# Changing a minibinder against a Lachnospiraceae protein-tyrosine phosphatase

The binder covered a largely loop-built surface of this protein-tyrosine phosphatase from Lachnospiraceae, where hydrophobic and aromatic side chains lay among charged and polar ones. It was a 90-residue minibinder that met the target with two helices.

Target sequence: MSYYNKVVFVSSSDTCRGPMAAGIMRSMLVKKPLEIRSRGLVVLFPEPPNQKAVAIMKSNRLEIDGHVSILLSEEDLAEDCLVLVMEEQQKQKILELHEDASNVYTLTEAVGEEGDIPDPYGGELKEYGACYEKIYAIVEKFVEIINREEI

Starting binder: SSSSEDETAAIEELLRQRRQYRAIRRYYRPARIELRKMIKRNATDGGGGSRELRKLRDELAHAERRLEFLEKEEEEIDAELRRALRRLLR

Modelled complex:
Amino acid sequence: MSYYNKVVFVSSSDTCRGPMAAGIMRSMLVKKPLEIRSRGLVVLFPEPPNQKAVAIMKSNRLEIDGHVSILLSEEDLAEDCLVLVMEEQQKQKILELHEDASNVYTLTEAVGEEGDIPDPYGGELKEYGACYEKIYAIVEKFVEIINREEI
Amino acid sequence: SSSSEDETAAIEELLRQRRQYRAIRRYYRPARIELRKMIKRNATDGGGGSRELRKLRDELAHAERRLEFLEKEEEEIDAELRRALRRLLR
Repeated sequence: MSYYNKVVFVSSSDTCRGPMAAGIMRSMLVKKPLEIRSRGLVVLFPEPPNQKAVAIMKSNRLEIDGHVSILLSEEDLAEDCLVLVMEEQQKQKILELHEDASNVYTLTEAVGEEGDIPDPYGGELKEYGACYEKIYAIVEKFVEIINREEI
Repeated sequence: SSSSEDETAAIEELLRQRRQYRAIRRYYRPARIELRKMIKRNATDGGGGSRELRKLRDELAHAERRLEFLEKEEEEIDAELRRALRRLLR
């Protein structure tokens, strides 16, 4: 962790899970100065976050409605970037397209857990809320790990 | 504040949300058309790069899912707008 300067959250389209993860991490005390990014695997246009994701974040006193979606690029996969995906399939897609990519893990792997963070896309507000709670718990553990390693 | 002011603010927010989704849909509709044309052309050429065709198909699938999502969300907004207007006009 001491050699990473950036954390890059990656999701399918950069309109929900990624922006939530980044917004949550920005709200926490991270002892190491890290640049926090959110990127998508498929982005045809810059677009705002999903309105239900914005609502869930706002109900938790966090703001993401200034975010626009950004396509994952080669500079996001540099050696000093820790890349955290939501699903195992997304990790495999990155490795297939970028054979030299390293430091790509699922968000759950980063905290020593298994499983995917399901896409709440097309669901009701409660599915977005459940997604938020899962991401929050894992990001909190991740920040604890980072802060412990730097002390 | 009165309940009329609260309903007016709610209606204004719903209208803002509908405008946003309509604007996004305006970008996706021509993109879907163009992607379909590009896929058809690459398939009939018979020897084009299969990676390019896979990329185009992934992008088309995304655009189609996005358009379906936006249509559903606009229907939900329209239904809520009708309910809010009925409450305001009571």

All structures and binding outcomes here were computed by a predictive model, not measured. Each mutant was made from, and compared with, the best design so far, called the current lead. Changed residues are always the binder's, and their contact partners are the target's.

## 1. p.Ala31Val and p.Asp58Thr

Ala31, in the first helix, packed against the target's Phe45, while Asp58, in the second, formed a salt bridge with Lys93. Due to these changes, the predicted interaction was severely undermined. No reliable pose emerged. Branched valine may have crowded Phe45, although the loss of the salt bridge could also have contributed.

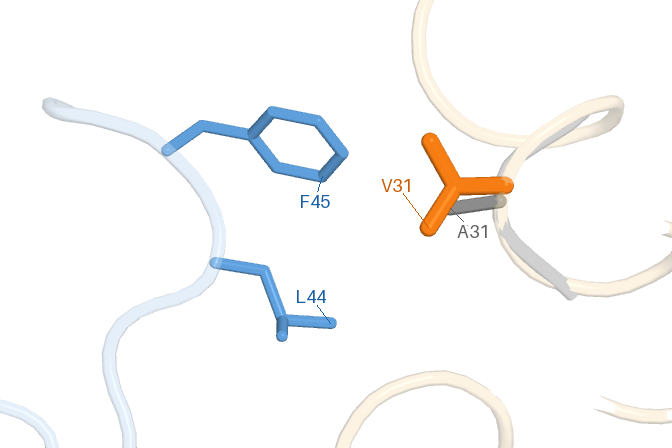
Close-up of p.Ala31Val, overlaid on the earlier pose, with the old side chain gray, the new one orange and the target's Leu44 and Phe45 blue. Here and below, any dashes link polar atoms that lie close in one sampled model; the text goes by what most predictions agree on, which may be fewer bonds.

## 2. p.Asp58Thr and p.Phe69Gln

Asp58 paired with Lys93, and Phe69, farther along the second helix, lay against Tyr121 and Gly122. The predicted consequence was preserved binding. Thr58 only grazed Val42 and Lys93, Gln69 still met Tyr121, and the binder's Glu73 lost its salt bridge to Lys52. Both bridges seemed dispensable here, which made Val31 the likelier cause of the previous result.

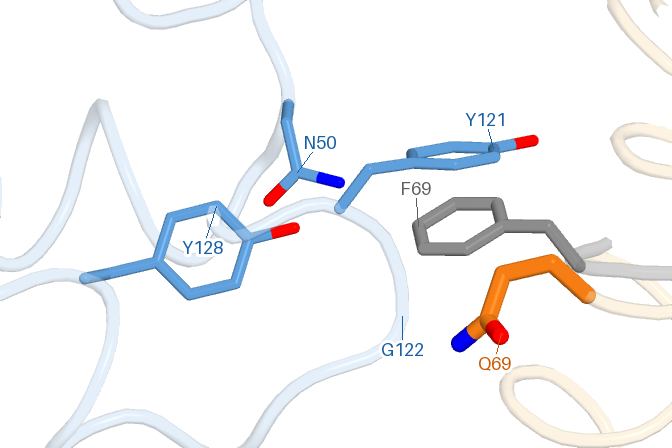
The p.Phe69Gln change beside the target's Tyr121 and Gly122.

## 3. p.Gln20Lys and p.Tyr21Pro

In the first helix, Gln20 touched Pro48 and hydrogen-bonded to Gln51, against which Tyr21 also rested. What these changes produced was weaker predicted binding. Lys20 scarcely reached either partner, Pro21 made no lasting contact, and the binder's Gln17 let go of Gln51. Proline lacks a backbone NH and may have distorted the helix.

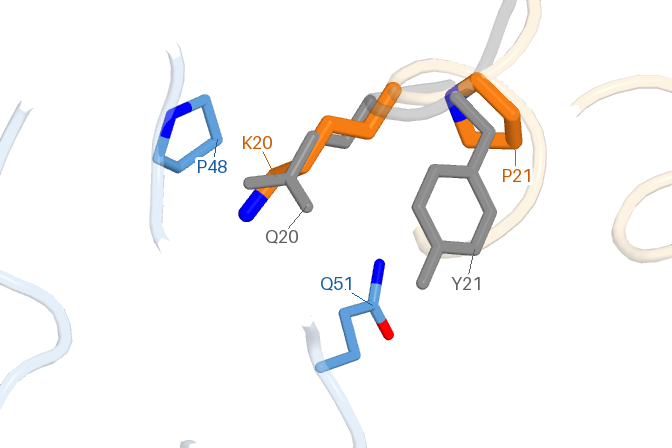
The p.Gln20Lys and p.Tyr21Pro changes near the target's Pro48 and Gln51.

## 4. p.Asp58Glu and p.Phe69Gly

Asp58 supplied the bridge to Lys93, and Phe69 covered Tyr121 and Gly122. These substitutions enhanced predicted affinity, and the mutant became the current lead. Glu58 kept the bridge, while Gly69 merely brushed Tyr121. A backbone hydrogen bond with Tyr121 shifted from the binder's Arg65 to Arg66, and Arg16 gained a hydrogen bond to Gln51. Removing the ring may have let the helix settle differently, but neither change was tested alone.

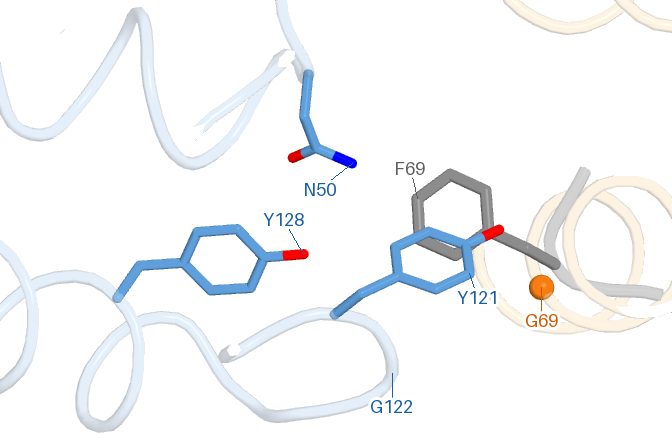
The p.Phe69Gly change facing the target's Tyr121 and Gly122.

## 5. p.Tyr27Val and p.Glu73Arg

Tyr27 leaned on Phe45, and Glu73 now hydrogen-bonded to Asn50. This mutant's modelled binding was far weaker than the current lead's, with no trustworthy pose. Valine may have been too short to cover Phe45, or arginine may have been repelled by the target's nearby Lys52.

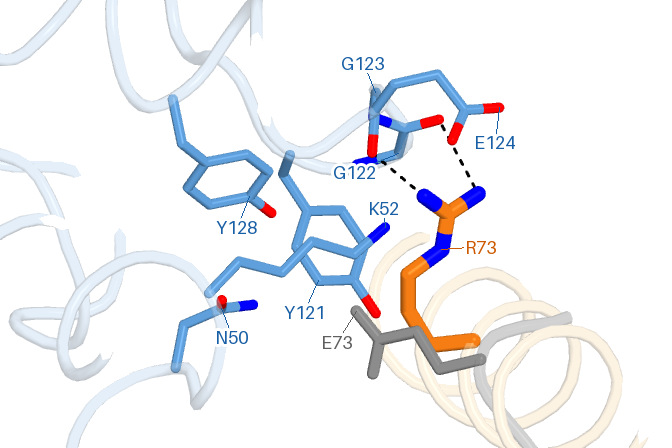
The p.Glu73Arg change amid the target's Asn50, Lys52 and Tyr121.

## 6. p.Glu59Arg and p.His62Glu

In the second helix, Glu59 touched Leu44, and His62 sat against Val42 and Leu44. The mutant was predicted to bind much less tightly than the current lead. Both new residues kept those contacts, but the binder's Ile24 and Tyr28 stopped packing against Glu47. Placing a carboxylate on a hydrophobic patch may have been costly, although the contacts did not explain so large a drop.

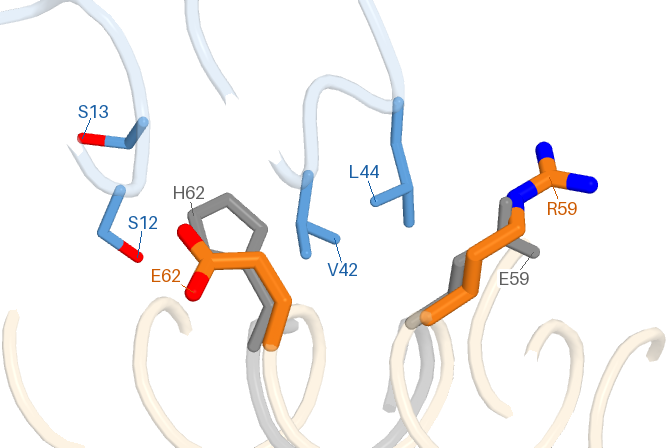
The p.Glu59Arg and p.His62Glu changes by the target's Val42 and Leu44.

## 7. p.Arg65Ile and p.Arg66Leu

Arg65 only skimmed Tyr121, whereas Arg66 packed and hydrogen-bonded there and formed a salt bridge with Glu47. With these changes, the computed interaction was badly undermined, and no dependable pose remained. Swapping both polar side chains for hydrocarbon ones probably disrupted this hydrogen-bonded region.

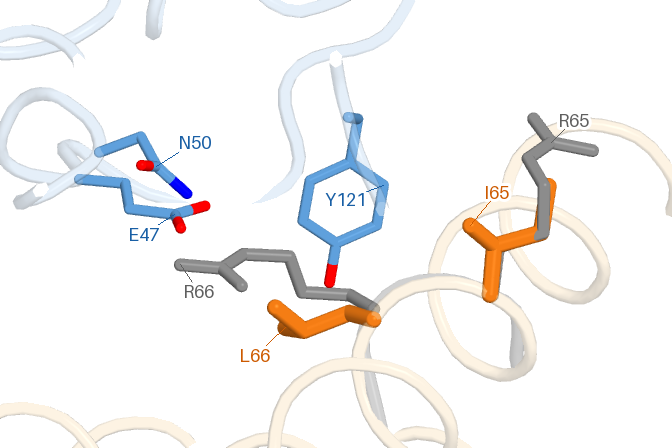
The p.Arg65Ile and p.Arg66Leu changes, overlaid on the earlier pose, near the target's Glu47 and Tyr121.

## 8. p.Gln17Leu and p.Glu73Ile

Gln17 rested on Gln51, and Glu73 hydrogen-bonded to Asn50. The expected consequence was greatly weakened binding. The model could not place the binder with confidence. Both aliphatic replacements faced amide side chains and may have suited them poorly.

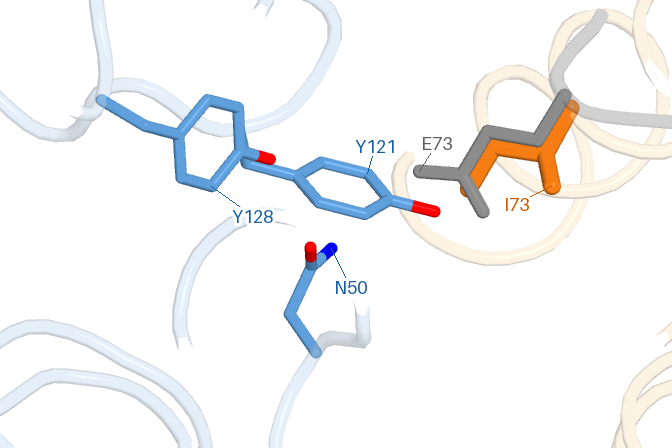
The p.Glu73Ile change near the target's Asn50 and Tyr121.

## 9. p.His62Thr and p.Ala63Trp

His62 covered Val42 and Leu44, while Ala63 hardly reached Leu44. What this pair produced was much weaker predicted binding, without a credible pose. Threonine may have left the patch underfilled, or tryptophan may have been too large for alanine's place.

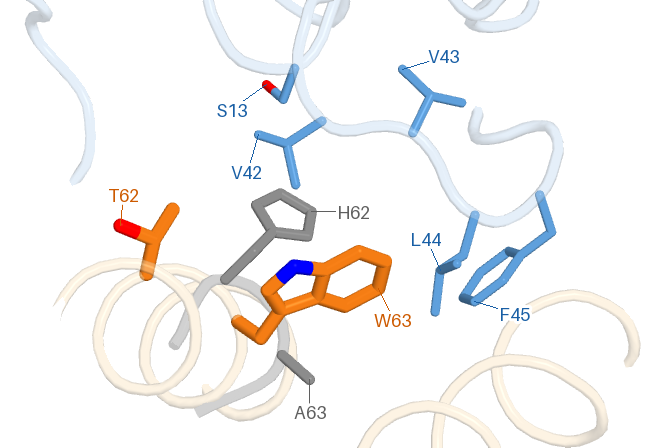
The p.His62Thr and p.Ala63Trp changes beside the target's Val42, Leu44 and Phe45.

## 10. p.Arg16Met and p.Gln20Phe

Arg16 and Gln20 both hydrogen-bonded to Gln51, and Gln20 also touched Pro48. These substitutions reduced predicted affinity. Met16 made no lasting contact, and Phe20 packed against Pro48 and Gln51 without a hydrogen bond. Together with mutant 3, this suggested that Gln51 preferred well-placed polar partners.

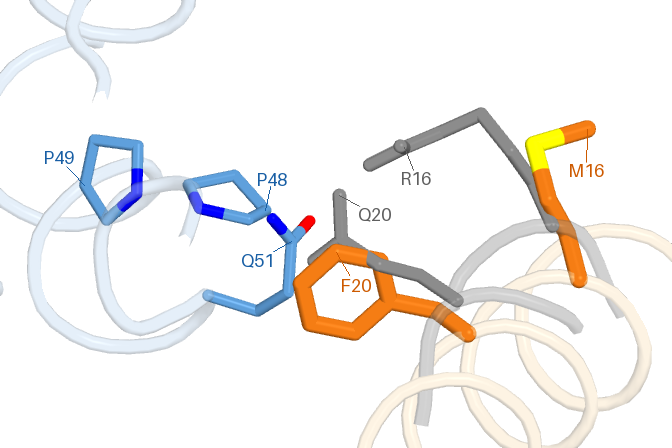
The p.Arg16Met and p.Gln20Phe changes around the target's Pro48 and Gln51.

## 11. p.Arg65Ile and p.Gly69Trp

Arg65 and Gly69 each made only glancing contact with Tyr121. Modelled binding was far weaker than the current lead's, and the pose was uncertain. Tryptophan may have overfilled the space beside Tyr121, but Ile65, shared with mutant 7, was also a suspect.

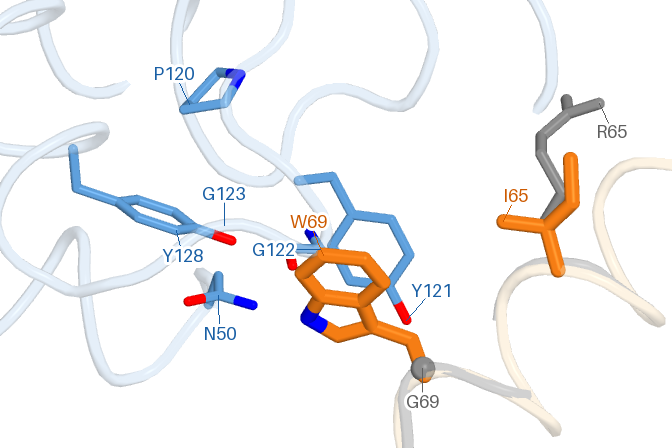
The p.Arg65Ile and p.Gly69Trp changes, overlaid on the earlier pose, by the target's Tyr121 and Gly122.

## 12. p.Glu59Leu and p.Arg66Lys

Glu59 lay against Leu44, and Arg66 linked Glu47 with Tyr121. The mutant was predicted to bind about as tightly as the current lead, which was retained. Leu59 still met Leu44, and Lys66 kept the salt bridge, packing and backbone hydrogen bond. The binder's Arg65 also gained a bridge to Asp119. Lysine apparently reproduced most of arginine's role.

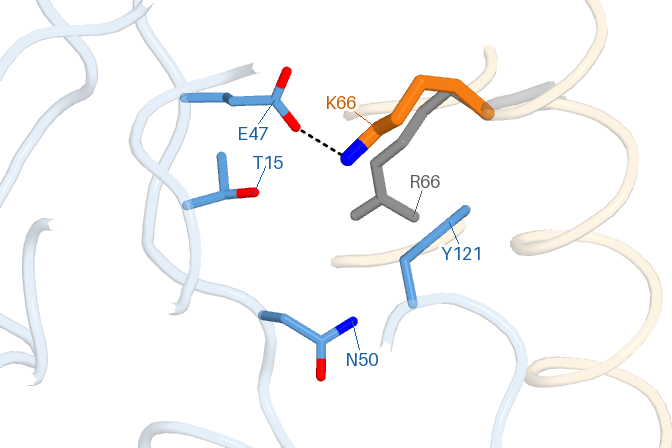
The p.Arg66Lys change with the target's Glu47 and Tyr121.

## 13. p.Tyr27Lys and p.Glu73Phe

Tyr27 packed against Phe45, and Glu73 hydrogen-bonded to Asn50. Due to these changes, the predicted interaction was reinforced, and this mutant became the current lead. Lys27 still lay on Phe45, while Phe73 spread over Lys52, Tyr121 and Gly122. The binder's Arg66 gained a hydrogen bond to Thr15, Leu70 gained a backbone one with Tyr121, and His62 traded Leu44 for Ser13. A flat ring plausibly fitted position 73 better than arginine or isoleucine had, although Lys27 may have shared the credit.

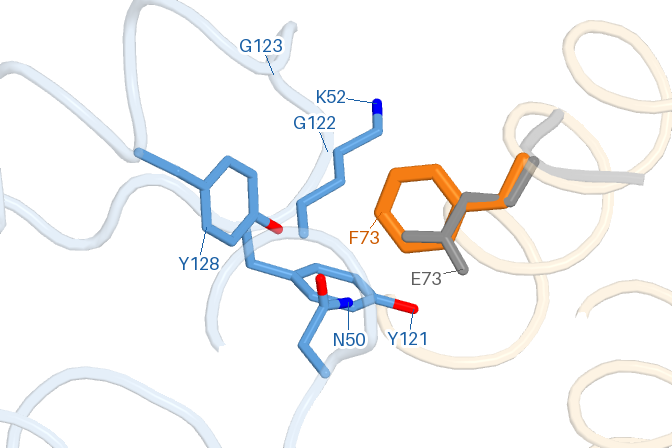
The p.Glu73Phe change among the target's Lys52, Tyr121 and Gly122.

## 14. p.Arg66His and p.Glu68Ala

Arg66 engaged Thr15, Glu47 and Tyr121, whereas Glu68 had no persistent partner on the target. The computed consequence was sharply weakened binding, with no reliable pose. Histidine's shorter reach may have mattered, but an indirect effect of Ala68 could not be excluded.

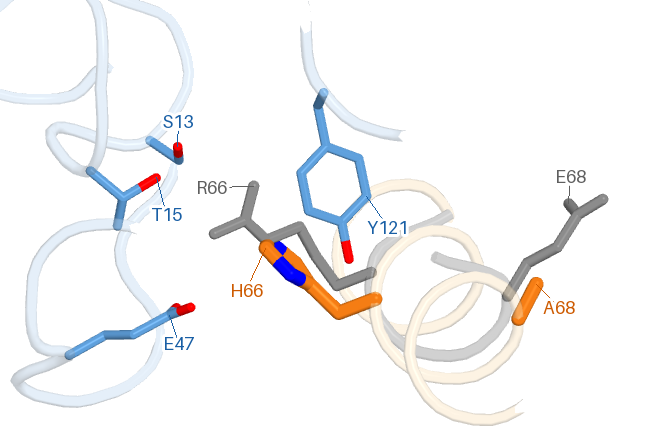
The p.Arg66His and p.Glu68Ala changes, overlaid on the earlier pose, with the target's Thr15, Glu47 and Tyr121.

## 15. p.Arg66His and p.Leu70Glu

Arg66 held the same partners, and Leu70 shared a backbone hydrogen bond with Tyr121. What these changes produced was essentially unaltered predicted binding, so the current lead stayed. His66 lost Thr15 and Glu47 but kept Tyr121. Glu70 added a hydrogen bond to Tyr121, perhaps compensating, despite lying near the like-charged Glu47. Histidine alone was therefore an incomplete explanation for mutant 14.

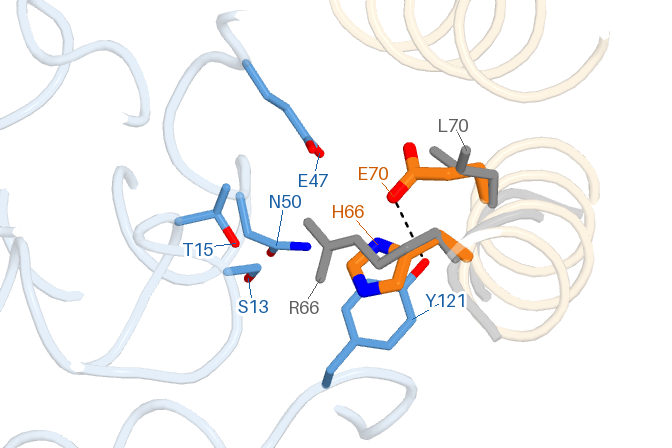
The p.Arg66His and p.Leu70Glu changes near the target's Glu47 and Tyr121.

## 16. p.Arg65Glu and p.Leu70Glu

Arg65 grazed Tyr121, and Leu70 made its backbone hydrogen bond there. These substitutions greatly reduced predicted affinity and left no convincing pose. Glu70 had been tolerated beside His66, so suspicion fell on Glu65, or on the combined negative charge near the target's Glu47 and Asp119.

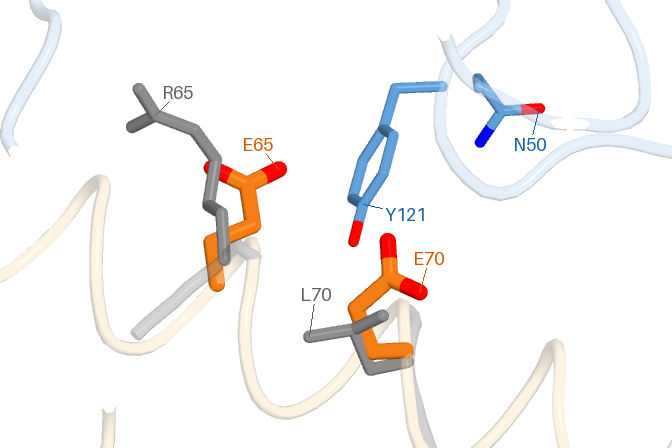
The p.Arg65Glu and p.Leu70Glu changes, overlaid on the earlier pose, by the target's Asn50 and Tyr121.

## 17. p.Gln17Val and p.Arg65Glu

Gln17 packed against Gln51, and Arg65 lightly touched Tyr121. This mutant's predicted binding was weaker than the current lead's. Val17 still met Gln51, and Glu65 packed against Tyr121, so the contacts did not explain the decline. Every replacement at either position had, however, appeared in a poorer design.

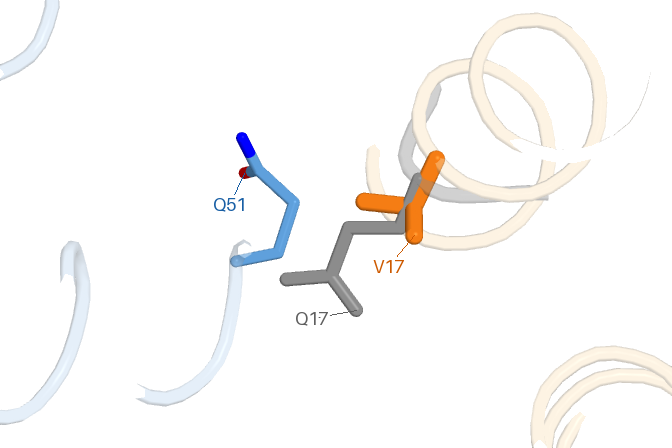
The p.Gln17Val change next to the target's Gln51.

## What the predictions favor

Mutant 13 was the best design overall, carrying p.Tyr27Lys, p.Asp58Glu, p.Phe69Gly and p.Glu73Phe. Its modelled interface was confident, and its predicted binding was far stronger than the starting binder's.

Final binder: SSSSEDETAAIEELLRQRRQYRAIRRKYRPARIELRKMIKRNATDGGGGSRELRKLREELAHAERRLEGLEKFEEEIDAELRRALRRLLR

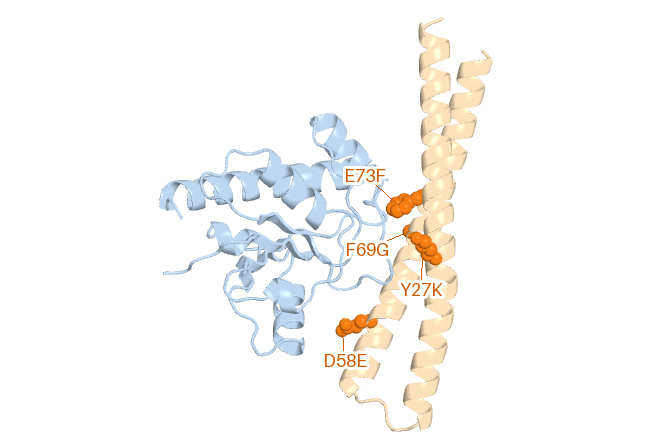
The final complex, with the target pale blue, the binder pale orange and the side chains that differ from the start as orange spheres.

Because changes came in pairs, preferences at single positions remained inferences. On the binder's first helix, the predictions favored polar Arg16, Gln17 and Gln20 around the target's Gln51. Ile24 and Tyr28 covered the target's loop around Phe45 and Glu47, with a long side chain at binder position 27 and a small one at 31.

On the second helix, they favored His62 against the target's Val42 and Ser13, and arginine at 65. Position 66 suited a polar residue that held the target's Tyr121, with arginine or lysine also reaching Glu47. Glycine at 69 and phenylalanine at 73 accompanied the gains near the target's Tyr121 and Gly122, where the binder's Lys72 added a hydrogen bond to the Gly122 backbone and Glu76 paired with the target's Lys52.

The predictions argued against proline within the first helix, tryptophan at binder positions 63 or 69, hydrophobic replacements facing the target's Gln51, and the loss of the binder's His62 or Arg65.